Side-chain swaps in a nanobody against polyhydroxyalkanoic acid synthase

The target was polyhydroxyalkanoic acid synthase from unclassified Xanthomonadales.

Target sequence, possibly a single domain: MATWTVSRSSNRPGGFWHDRRVRSQTGTTMSQISIIRKHDKSMKAAKSAVNKVAAAIAKKFSVEHQWEDNILHFSRSGVDGHIALSQGQVEVHVKLGFLLMFIREPVATEIERVLDKEFG

Starting nanobody, numbered sequentially along the chain: QVQLVESGGGLVQAGGSLRLSCAASGRTFDDLNFGWFRQAPGKERDIVAAILARSGKTYYADSVKGRFTISRDNAKNTVYLQMNSLKPEDTAVYYCNAAGVNRGGGDLVFSWGQGTQVTVSS

This is the structural model for those sequences.
């Protein structure tokens, strides 16, 4: 655990980051978001939905994105992520730079909103 | 978006002090977290210190704790890093970083300055 999280164990309970979509470890400067949803779309329809999710994420977070097979990668300074698409499932994984970990929850909530709009 | 300009770097002898400044332009300064990072040749850019929006909580890397102080002046839209008891291993390019969500626009802010060189000679 890096010194950046030590204050969590001094005077307050709840020592670790407990968001199952984010994991903090000693020496790491990244926070993670992981969101998984099931779907019953064809792969063609699912790819169309992912493109809409990606466009919204790109607009909100100013990321560049590109497909590689069934994985849409997106990135900018401080944000690195992907949307992995398979039959019946879509997964969004995001790694956030150190200063963005303090606003992880709003970021994850917005991604969930956009994902649920297109897959929910 | 936020633009950041660092200043105050230079050459200093070990044991000396420098004060770095990070001037931010834009209307959202008060809502942003700021951090100082540094990068030595051939190494990754590492966190040195951070100061949070609103609460003003500060964080320091173990290697600088007790020697460096981060602060912010919201009236001047400026973040400072006071560096005391400097060591040769503090030699690096120092970068200011701002991160947060614009209050009025909702867009993500994550911006770097161009950096300022700090060189500590023995």
């Amino acid at each position: 655990m890096a010194t950046w999280t030590v204050s969590r164990s001094s005077n307050r309970p709840g020592g670790f980051w407990h968001d199952r979509r984010v994991r903090s470890q000693t020496g790491t400067t990244m926070s993670q978001i992981s969101i998984i949803r099931k779907h019953d779309k064809s792969m063609k329809a699912a790819k169309s939905a992912v493109n809409k999710v990606a466009a919204a994420i790109a607009k909100k977070f100013s990321v560049e994105h590109q497909w590689e097979d069934n994985i849409l990668h997106f990135s900018r300074s401080g944000v690195d992520g992907h949307i992995a698409l398979s039959q019946g499932q879509v997964e969004v994984h995001v790694k956030l730079g150190f200063l963005l970990m303090f606003i992880r929850e709003p970021v994850a909530t917005e991604i969930e909103r956009v994902l649920d709009k297109e897959f929910g | 978006q936020v633009q950041l300009v660092e200043s105050g770097g230079g050459l200093v002898q070990a044991g000396g002090s420098l004060r770095l400044s990070c001037a931010a332009s834009g209307r959202t300064f008060d809502d942003l977290n700021f951090g100082w990072f540094r990068q030595a040749p051939g190494k990754e850019r590492d966190i040195v210190a951070a100061i949070l929006a609103r609460s003003g909580k500060t964080y320091y890397a173990d290697s600088v704790k007790g020697r460096f102080t981060i602060s912010r002046d919201n009236a001047k839209n400026t973040v400072y890093l006071q560096m005391n008891s400097l060591k040769p291993e503090d030699t690096a390019v120092y970068y200011c970083n701002a991160a947060g969500v614009n209050r009025g626009g909702g867009d993500l802010v994550f911006s770097w300055g161009q950096g300022t060189q700090v060189t500590v000679s023995s």

All structures and effects on binding were computed rather than measured, and are at best reasonable guesses.

Step 1 combined the binder swaps N97V, G100Y, G106Y and V109F in CDR3. N97 had rested against target L99, while G100 had grazed target L100 and I103, G106 target K60, and V109 target L100. Carrying these swaps, the nanobody was predicted to bind more weakly than the starting design, which remained the baseline. It could not be placed reliably on the target. The added aromatic rings may have crowded the loop, but no single swap could be blamed.

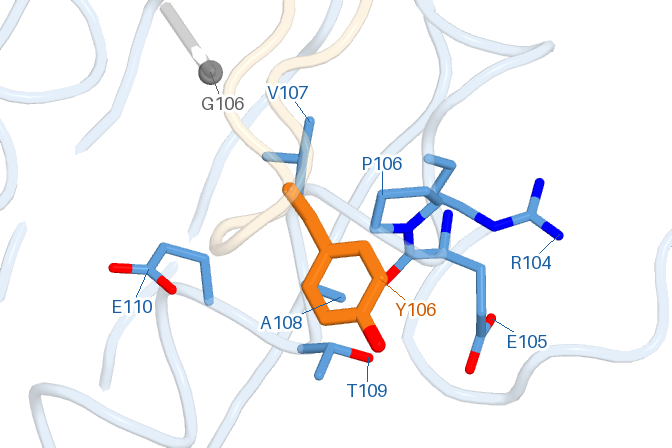
G106Y overlaid on the earlier pose near target R104 to E110, with the old side chain gray, the new one orange and target residues blue. Only one of the repeated predictions is pictured each time, with dashes for its possible hydrogen bonds; some don't hold up in repeat predictions, and the text doesn't count them.

Step 2 paired A50F in CDR2 with A99Y in CDR3. A50 had lightly touched target F98 and L99, and A99 had sat against target L99 and L100. With both swaps in place, predicted binding fell. No dependable pose emerged, possibly because large rings did not fit where methyl groups had faced this hydrophobic helix.

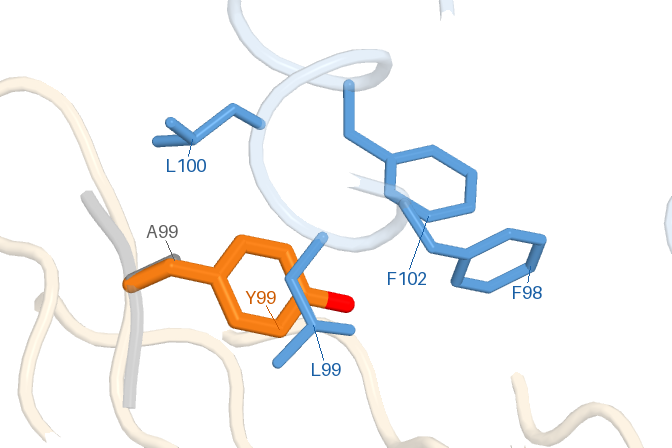
A99Y overlaid on the earlier pose, with target F98, L99, L100 and F102.

Step 3 made the CDR3 swap L108I, at a leucine lying against target F61 and L100. For L108I, the model expected binding to hold, and the baseline was kept. In a shifted pose, isoleucine retained both partners and also met target R76, including through a backbone hydrogen bond. The site apparently accepted either aliphatic shape.

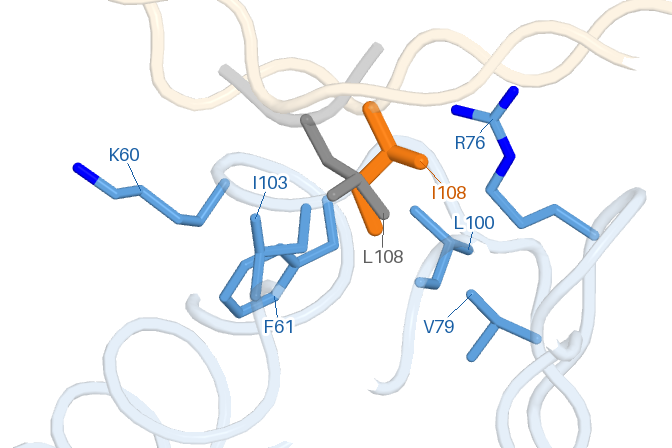
L108I with target F61, R76, V79 and L100.

Step 4 introduced V101I and D107G in CDR3, where V101 had only brushed target I103 and D107 target K60. Carrying this pair, the nanobody was predicted to bind more strongly, and it became the baseline. The pose moved and I101 settled against target I103, while G107 stayed in marginal contact with target K60. The larger hydrophobic side chain may have filled a gap, although a more flexible loop could also have contributed.

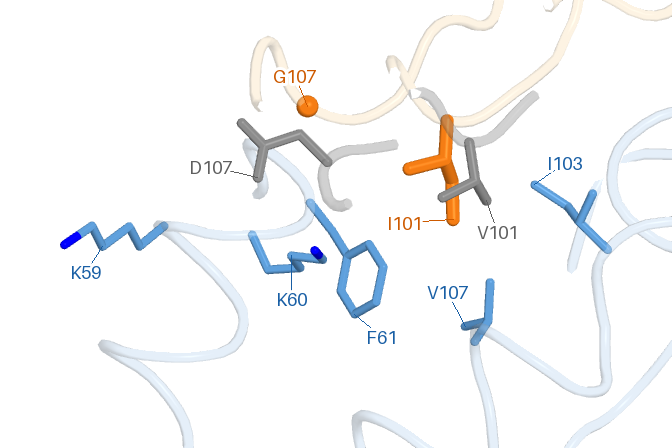
V101I and D107G with target K60, F61 and I103.

Step 5 tested V109W, at a CDR3 valine that had skimmed target R76 and L100. With V109W in place, computed binding declined, and valine was retained. The complex was too uncertain to yield contacts, so poor accommodation of the bulky indole was only a possible explanation.

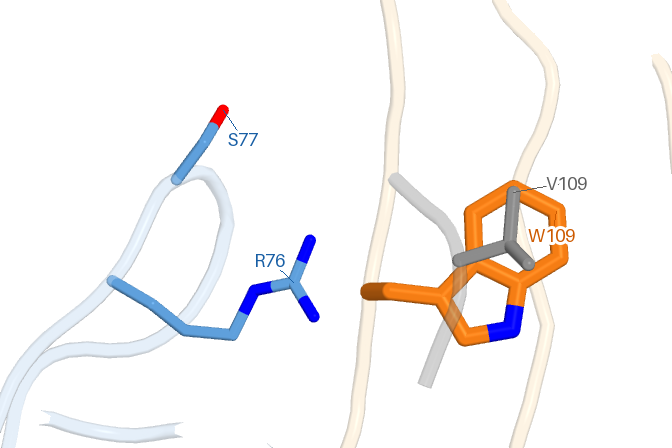
V109W overlaid on the earlier pose, with target R76 and S77.

Step 6 made the swap I101F, replacing the isoleucine that lay against target I103. For I101F, the model expected binding to rise, and the swap was carried forward. The ring left I103 and lay among target K60, F61, P106, V107 and E110. Binder R103 gained a backbone hydrogen bond to target K60 and a salt bridge to target E110, and binder F110 gained a backbone hydrogen bond to target R76. The broad ring probably bridged helical surfaces that isoleucine could not span.

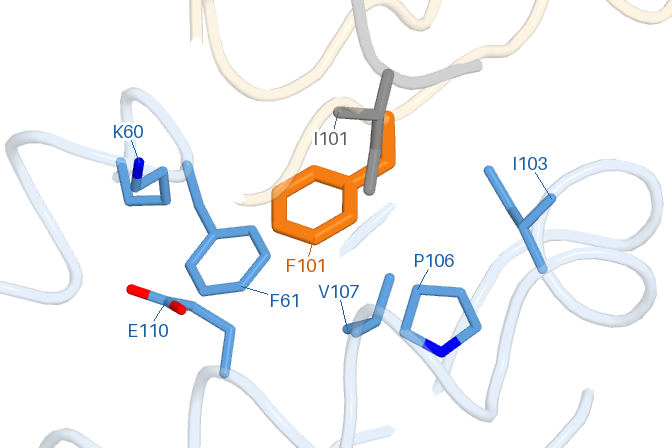
I101F with target K60, F61, I103, P106, V107 and E110, the old binder overlaid on the new pose.

Step 7 introduced S55R in CDR2, at a serine with no consistent target partner. Carrying S55R, the nanobody was predicted to bind much like the baseline, which was kept. The pose shifted, but arginine found no lasting partner either, suggesting that this position lay outside the interface.

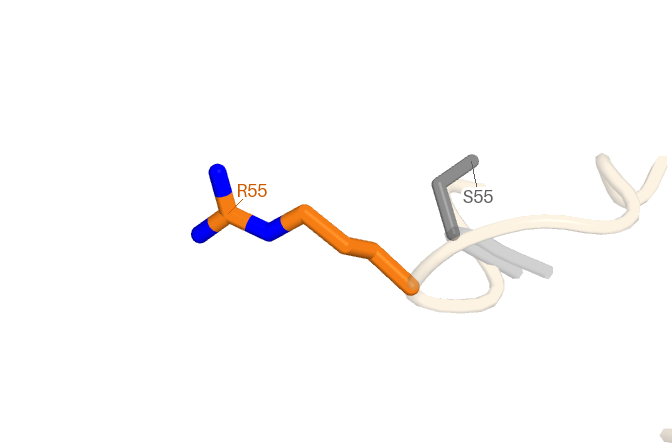
S55R, with no target residue near enough to be drawn.

Step 8 combined L52Y, A98W, F101L and L108E. L52 in CDR2 had leaned on target F102, and A98 had grazed target L99. F101 had occupied the patch around target F61 and V107, and L108 had met target F61, R76 and L100. With these swaps in place, predicted binding fell sharply, and none was kept. No reliable pose was found. Placing a carboxylate beside hydrophobic residues and removing the F101 ring were plausible costs, but neither was tested alone.

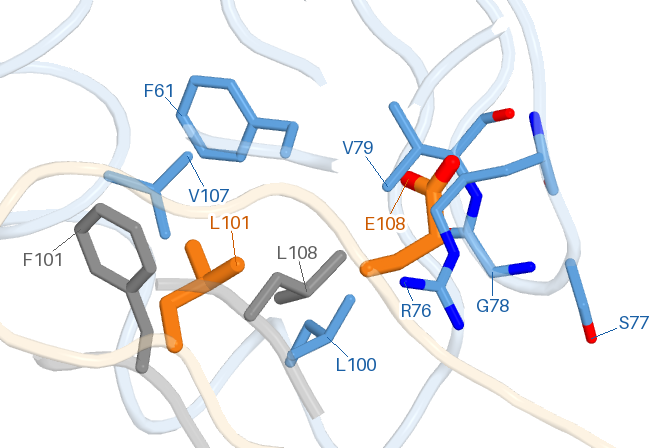
F101L and L108E overlaid on the earlier pose, with target F61, R76, L100 and V107.

Step 9 paired F34L and G35S in CDR1, where both residues had made glancing contact with target L99. For this pair, the model expected binding to fall, and the baseline stood. Neither new residue touched the target consistently. In the altered pose, binder F110 and W112 reached target L99, but binder A99 lost target L100 and F110 lost target G97. The swaps may have acted indirectly, by changing how the nanobody sat on the helix.

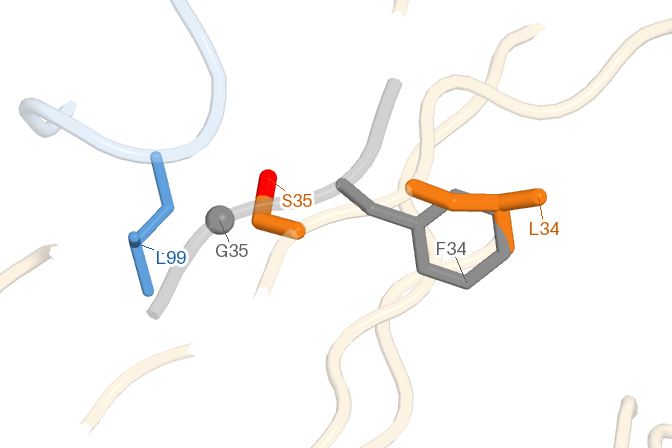
F34L and G35S with target L99.

Step 10 introduced G104L, G105T, G107P and L108Y in CDR3. The glycines had each brushed target K60, and L108 had rested on target F61, R76 and L100. Carrying these swaps, the nanobody was predicted to bind far more weakly, and the baseline was unchanged. Its placement was uncertain. Replacing glycines may have restricted the loop's turn, or tyrosine may have been too large for the leucine site.

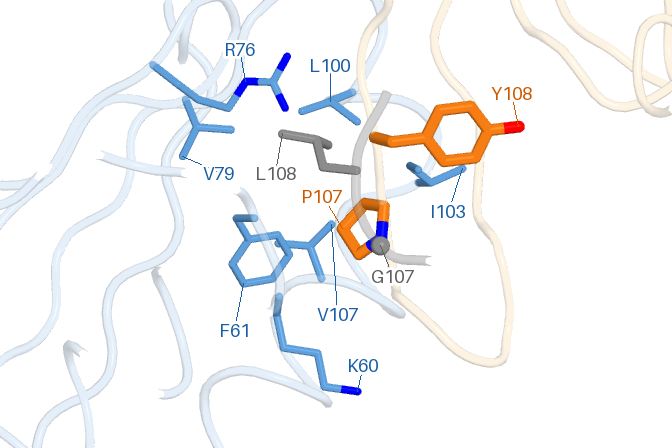
L108Y and G107P with target K60, F61, R76 and L100.

Step 11 tested F110D in CDR3. The phenylalanine had covered target S77, G78, G97 and L100 and made a backbone hydrogen bond to target R76. With F110D in place, modelled binding rose, giving a new baseline. In a shifted pose, aspartate kept the backbone bond and hydrogen-bonded to target S77, as did binder W112. Binder N33 came against target L99 and hydrogen-bonded to its backbone. A short hydrogen-bond acceptor probably suited the polar target loop better than a ring did, despite covering less surface.

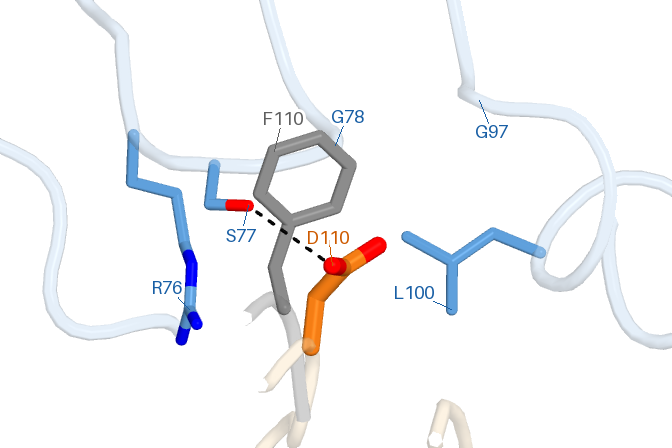
F110D with target R76, S77, G78, G97 and L100.

Step 12 combined F34M, G100D, R103S and G105T. F34 had lightly touched target L99, and G100 target L100 and I103, while R103 and G105 by then had no stable partners. For this set, the model expected binding to rise, and all four swaps entered the baseline. The pose shifted and S103 made a backbone hydrogen bond to target K60, whereas M34 and D100 remained marginal and T105 stayed free. The loop may have sat better against K60, but the gain could not be assigned to one swap.

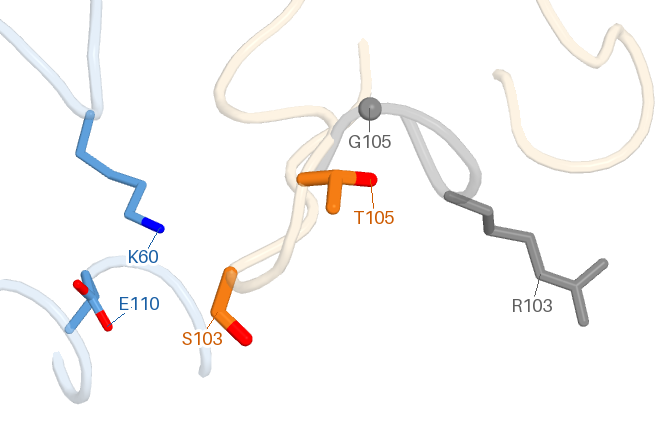
R103S and G105T with target K60 and E110, the old binder overlaid on the new pose.

Step 13 made the swap A99R, at the alanine nestled against target L99 and L100. Carrying A99R, the nanobody was predicted to be a much weaker binder, and alanine stayed. No credible pose remained. A long, charged side chain probably could not fit against these leucines, and a lack of room would also agree with the result for A99Y in step 2.

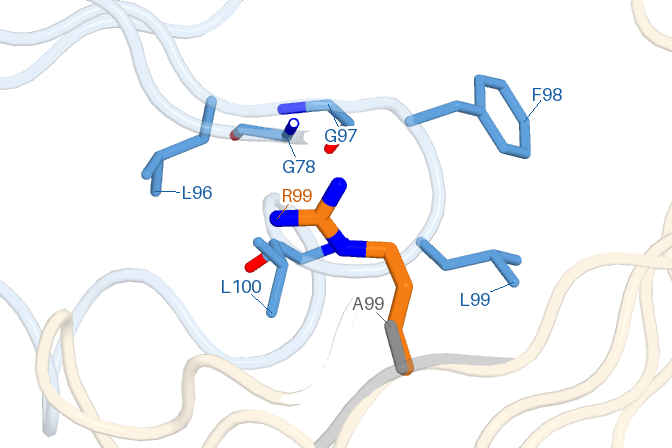
A99R overlaid on the earlier pose, with target G78 and L96 to L100.

Step 14 introduced G35D, Y59R, D100E and L108I. G35 had grazed target L99, D100 had grazed target L100 and I103, and Y59 had lacked a steady partner. L108 had contacted target F61, R76, V79 and L100, with a backbone hydrogen bond to R76. With these swaps in place, predicted binding dropped steeply, and none was retained. In the rearranged complex, D35 met target L99, R59 met target F98, and E100 had no lasting contact. I108 lay against target F61 and I103, its backbone bonded to that of target K60. Despite other new contacts, binder F37 and I47 lost target F98, and binder N97 lost target L99. Since L108I alone had been tolerated earlier, charges beside the hydrophobic helix were a likelier cause.

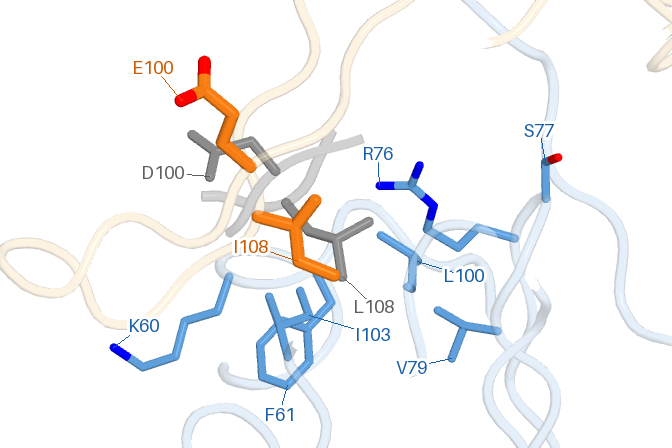
L108I and D100E with target K60, F61, R76, L100 and I103.

Step 15 combined L52Q, N97L, D100L and L108P. L52 had rested on target F102 and N97 on target L99. D100 had skimmed target L100 and I103, and L108 had filled its site beside target F61 and R76. For these swaps, the model expected binding to fall markedly, and the baseline was kept. The nanobody could not be positioned with confidence. Proline lacks an amide hydrogen and constrains the chain, so it may have disrupted the backbone bond to target R76, although the other swaps could have mattered as much.

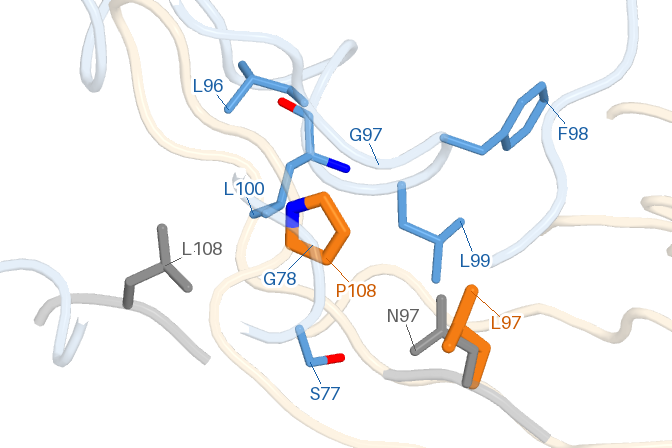
L108P and N97L overlaid on the earlier pose, with target S77, G78, L99 and L100.

Step 16 paired F101V with D110E. F101 had spanned target K60, F61, P106, V107 and E110, and D110 had hydrogen-bonded to target R76, S77 and G78. Carrying both swaps, the nanobody was predicted to bind far less well than the baseline, which stood. No trustworthy pose was obtained. Valine may have been too small for the helical patch, or glutamate too long for the hydrogen bonds to the loop.

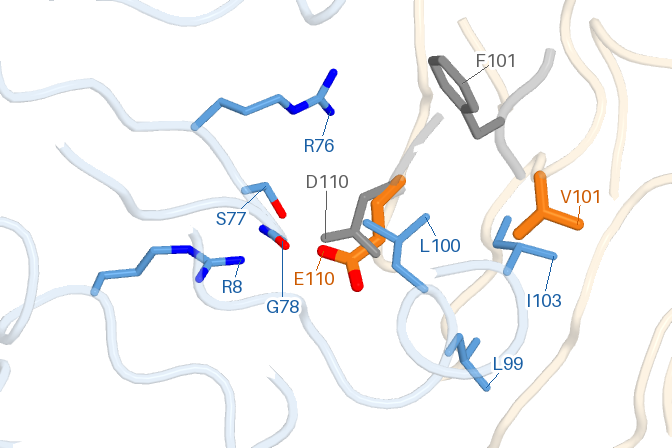
D110E and F101V overlaid on the earlier pose, with target R76, S77, G78 and I103.

Step 17 tested S103N, at the CDR3 serine whose backbone bonded to target K60. With S103N in place, predicted binding stayed about level, and serine was retained. The pose shifted, and asparagine kept the bond while also touching target E110. A bond made through the backbone presumably depended little on which small polar side chain was present.

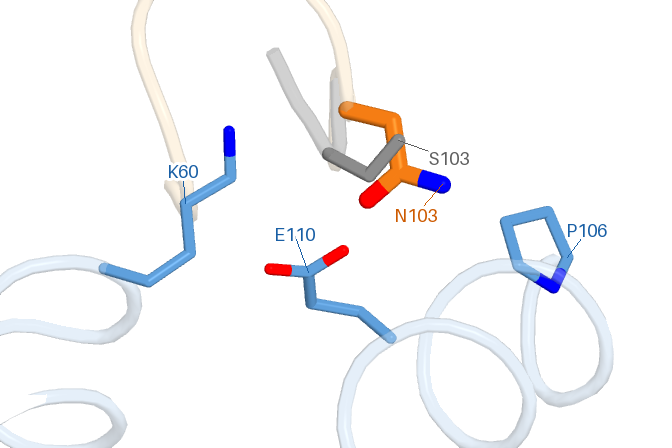
S103N with target K60, P106 and E110.

The best design was the baseline from step 12, which was predicted to bind far better than the start and had a confidently modelled interface. It carried F34M, G100D, V101F, R103S, G105T, D107G and F110D.

Final sequence: QVQLVESGGGLVQAGGSLRLSCAASGRTFDDLNMGWFRQAPGKERDIVAAILARSGKTYYADSVKGRFTISRDNAKNTVYLQMNSLKPEDTAVYYCNAADFNSGTGGLVDSWGQGTQVTVSS

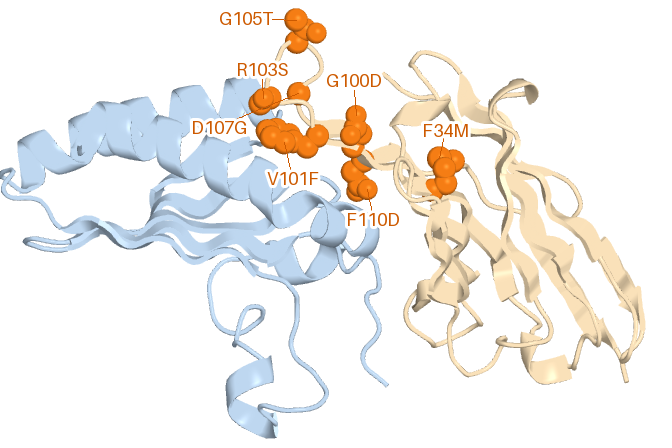
The whole final complex, with the target pale blue, the binder pale orange and side chains that differ from the start as orange spheres.

Overall, the predictions favored a binder that covered the hydrophobic helix at target F98, L99, L100 and F102, using F37, I47, L52, N97 and a small A99, with N33 bonding to the target backbone. Further along CDR3, they favored phenylalanine at 101 for the patch around target F61 and V107, leucine or isoleucine at 108 beside target F61 and L100, and aspartate at 110 for the loop at target S77 and G78. Backbone hydrogen bonds to target K60 and R76, and framework contacts with target T5 and S77, completed the interface. Single swaps argued against arginine at binder position 99 and tryptophan at 109. Combined swaps argued, less certainly, against new charges facing target F98 and L99, a smaller side chain at 101, and a charged, aromatic or proline residue at 108.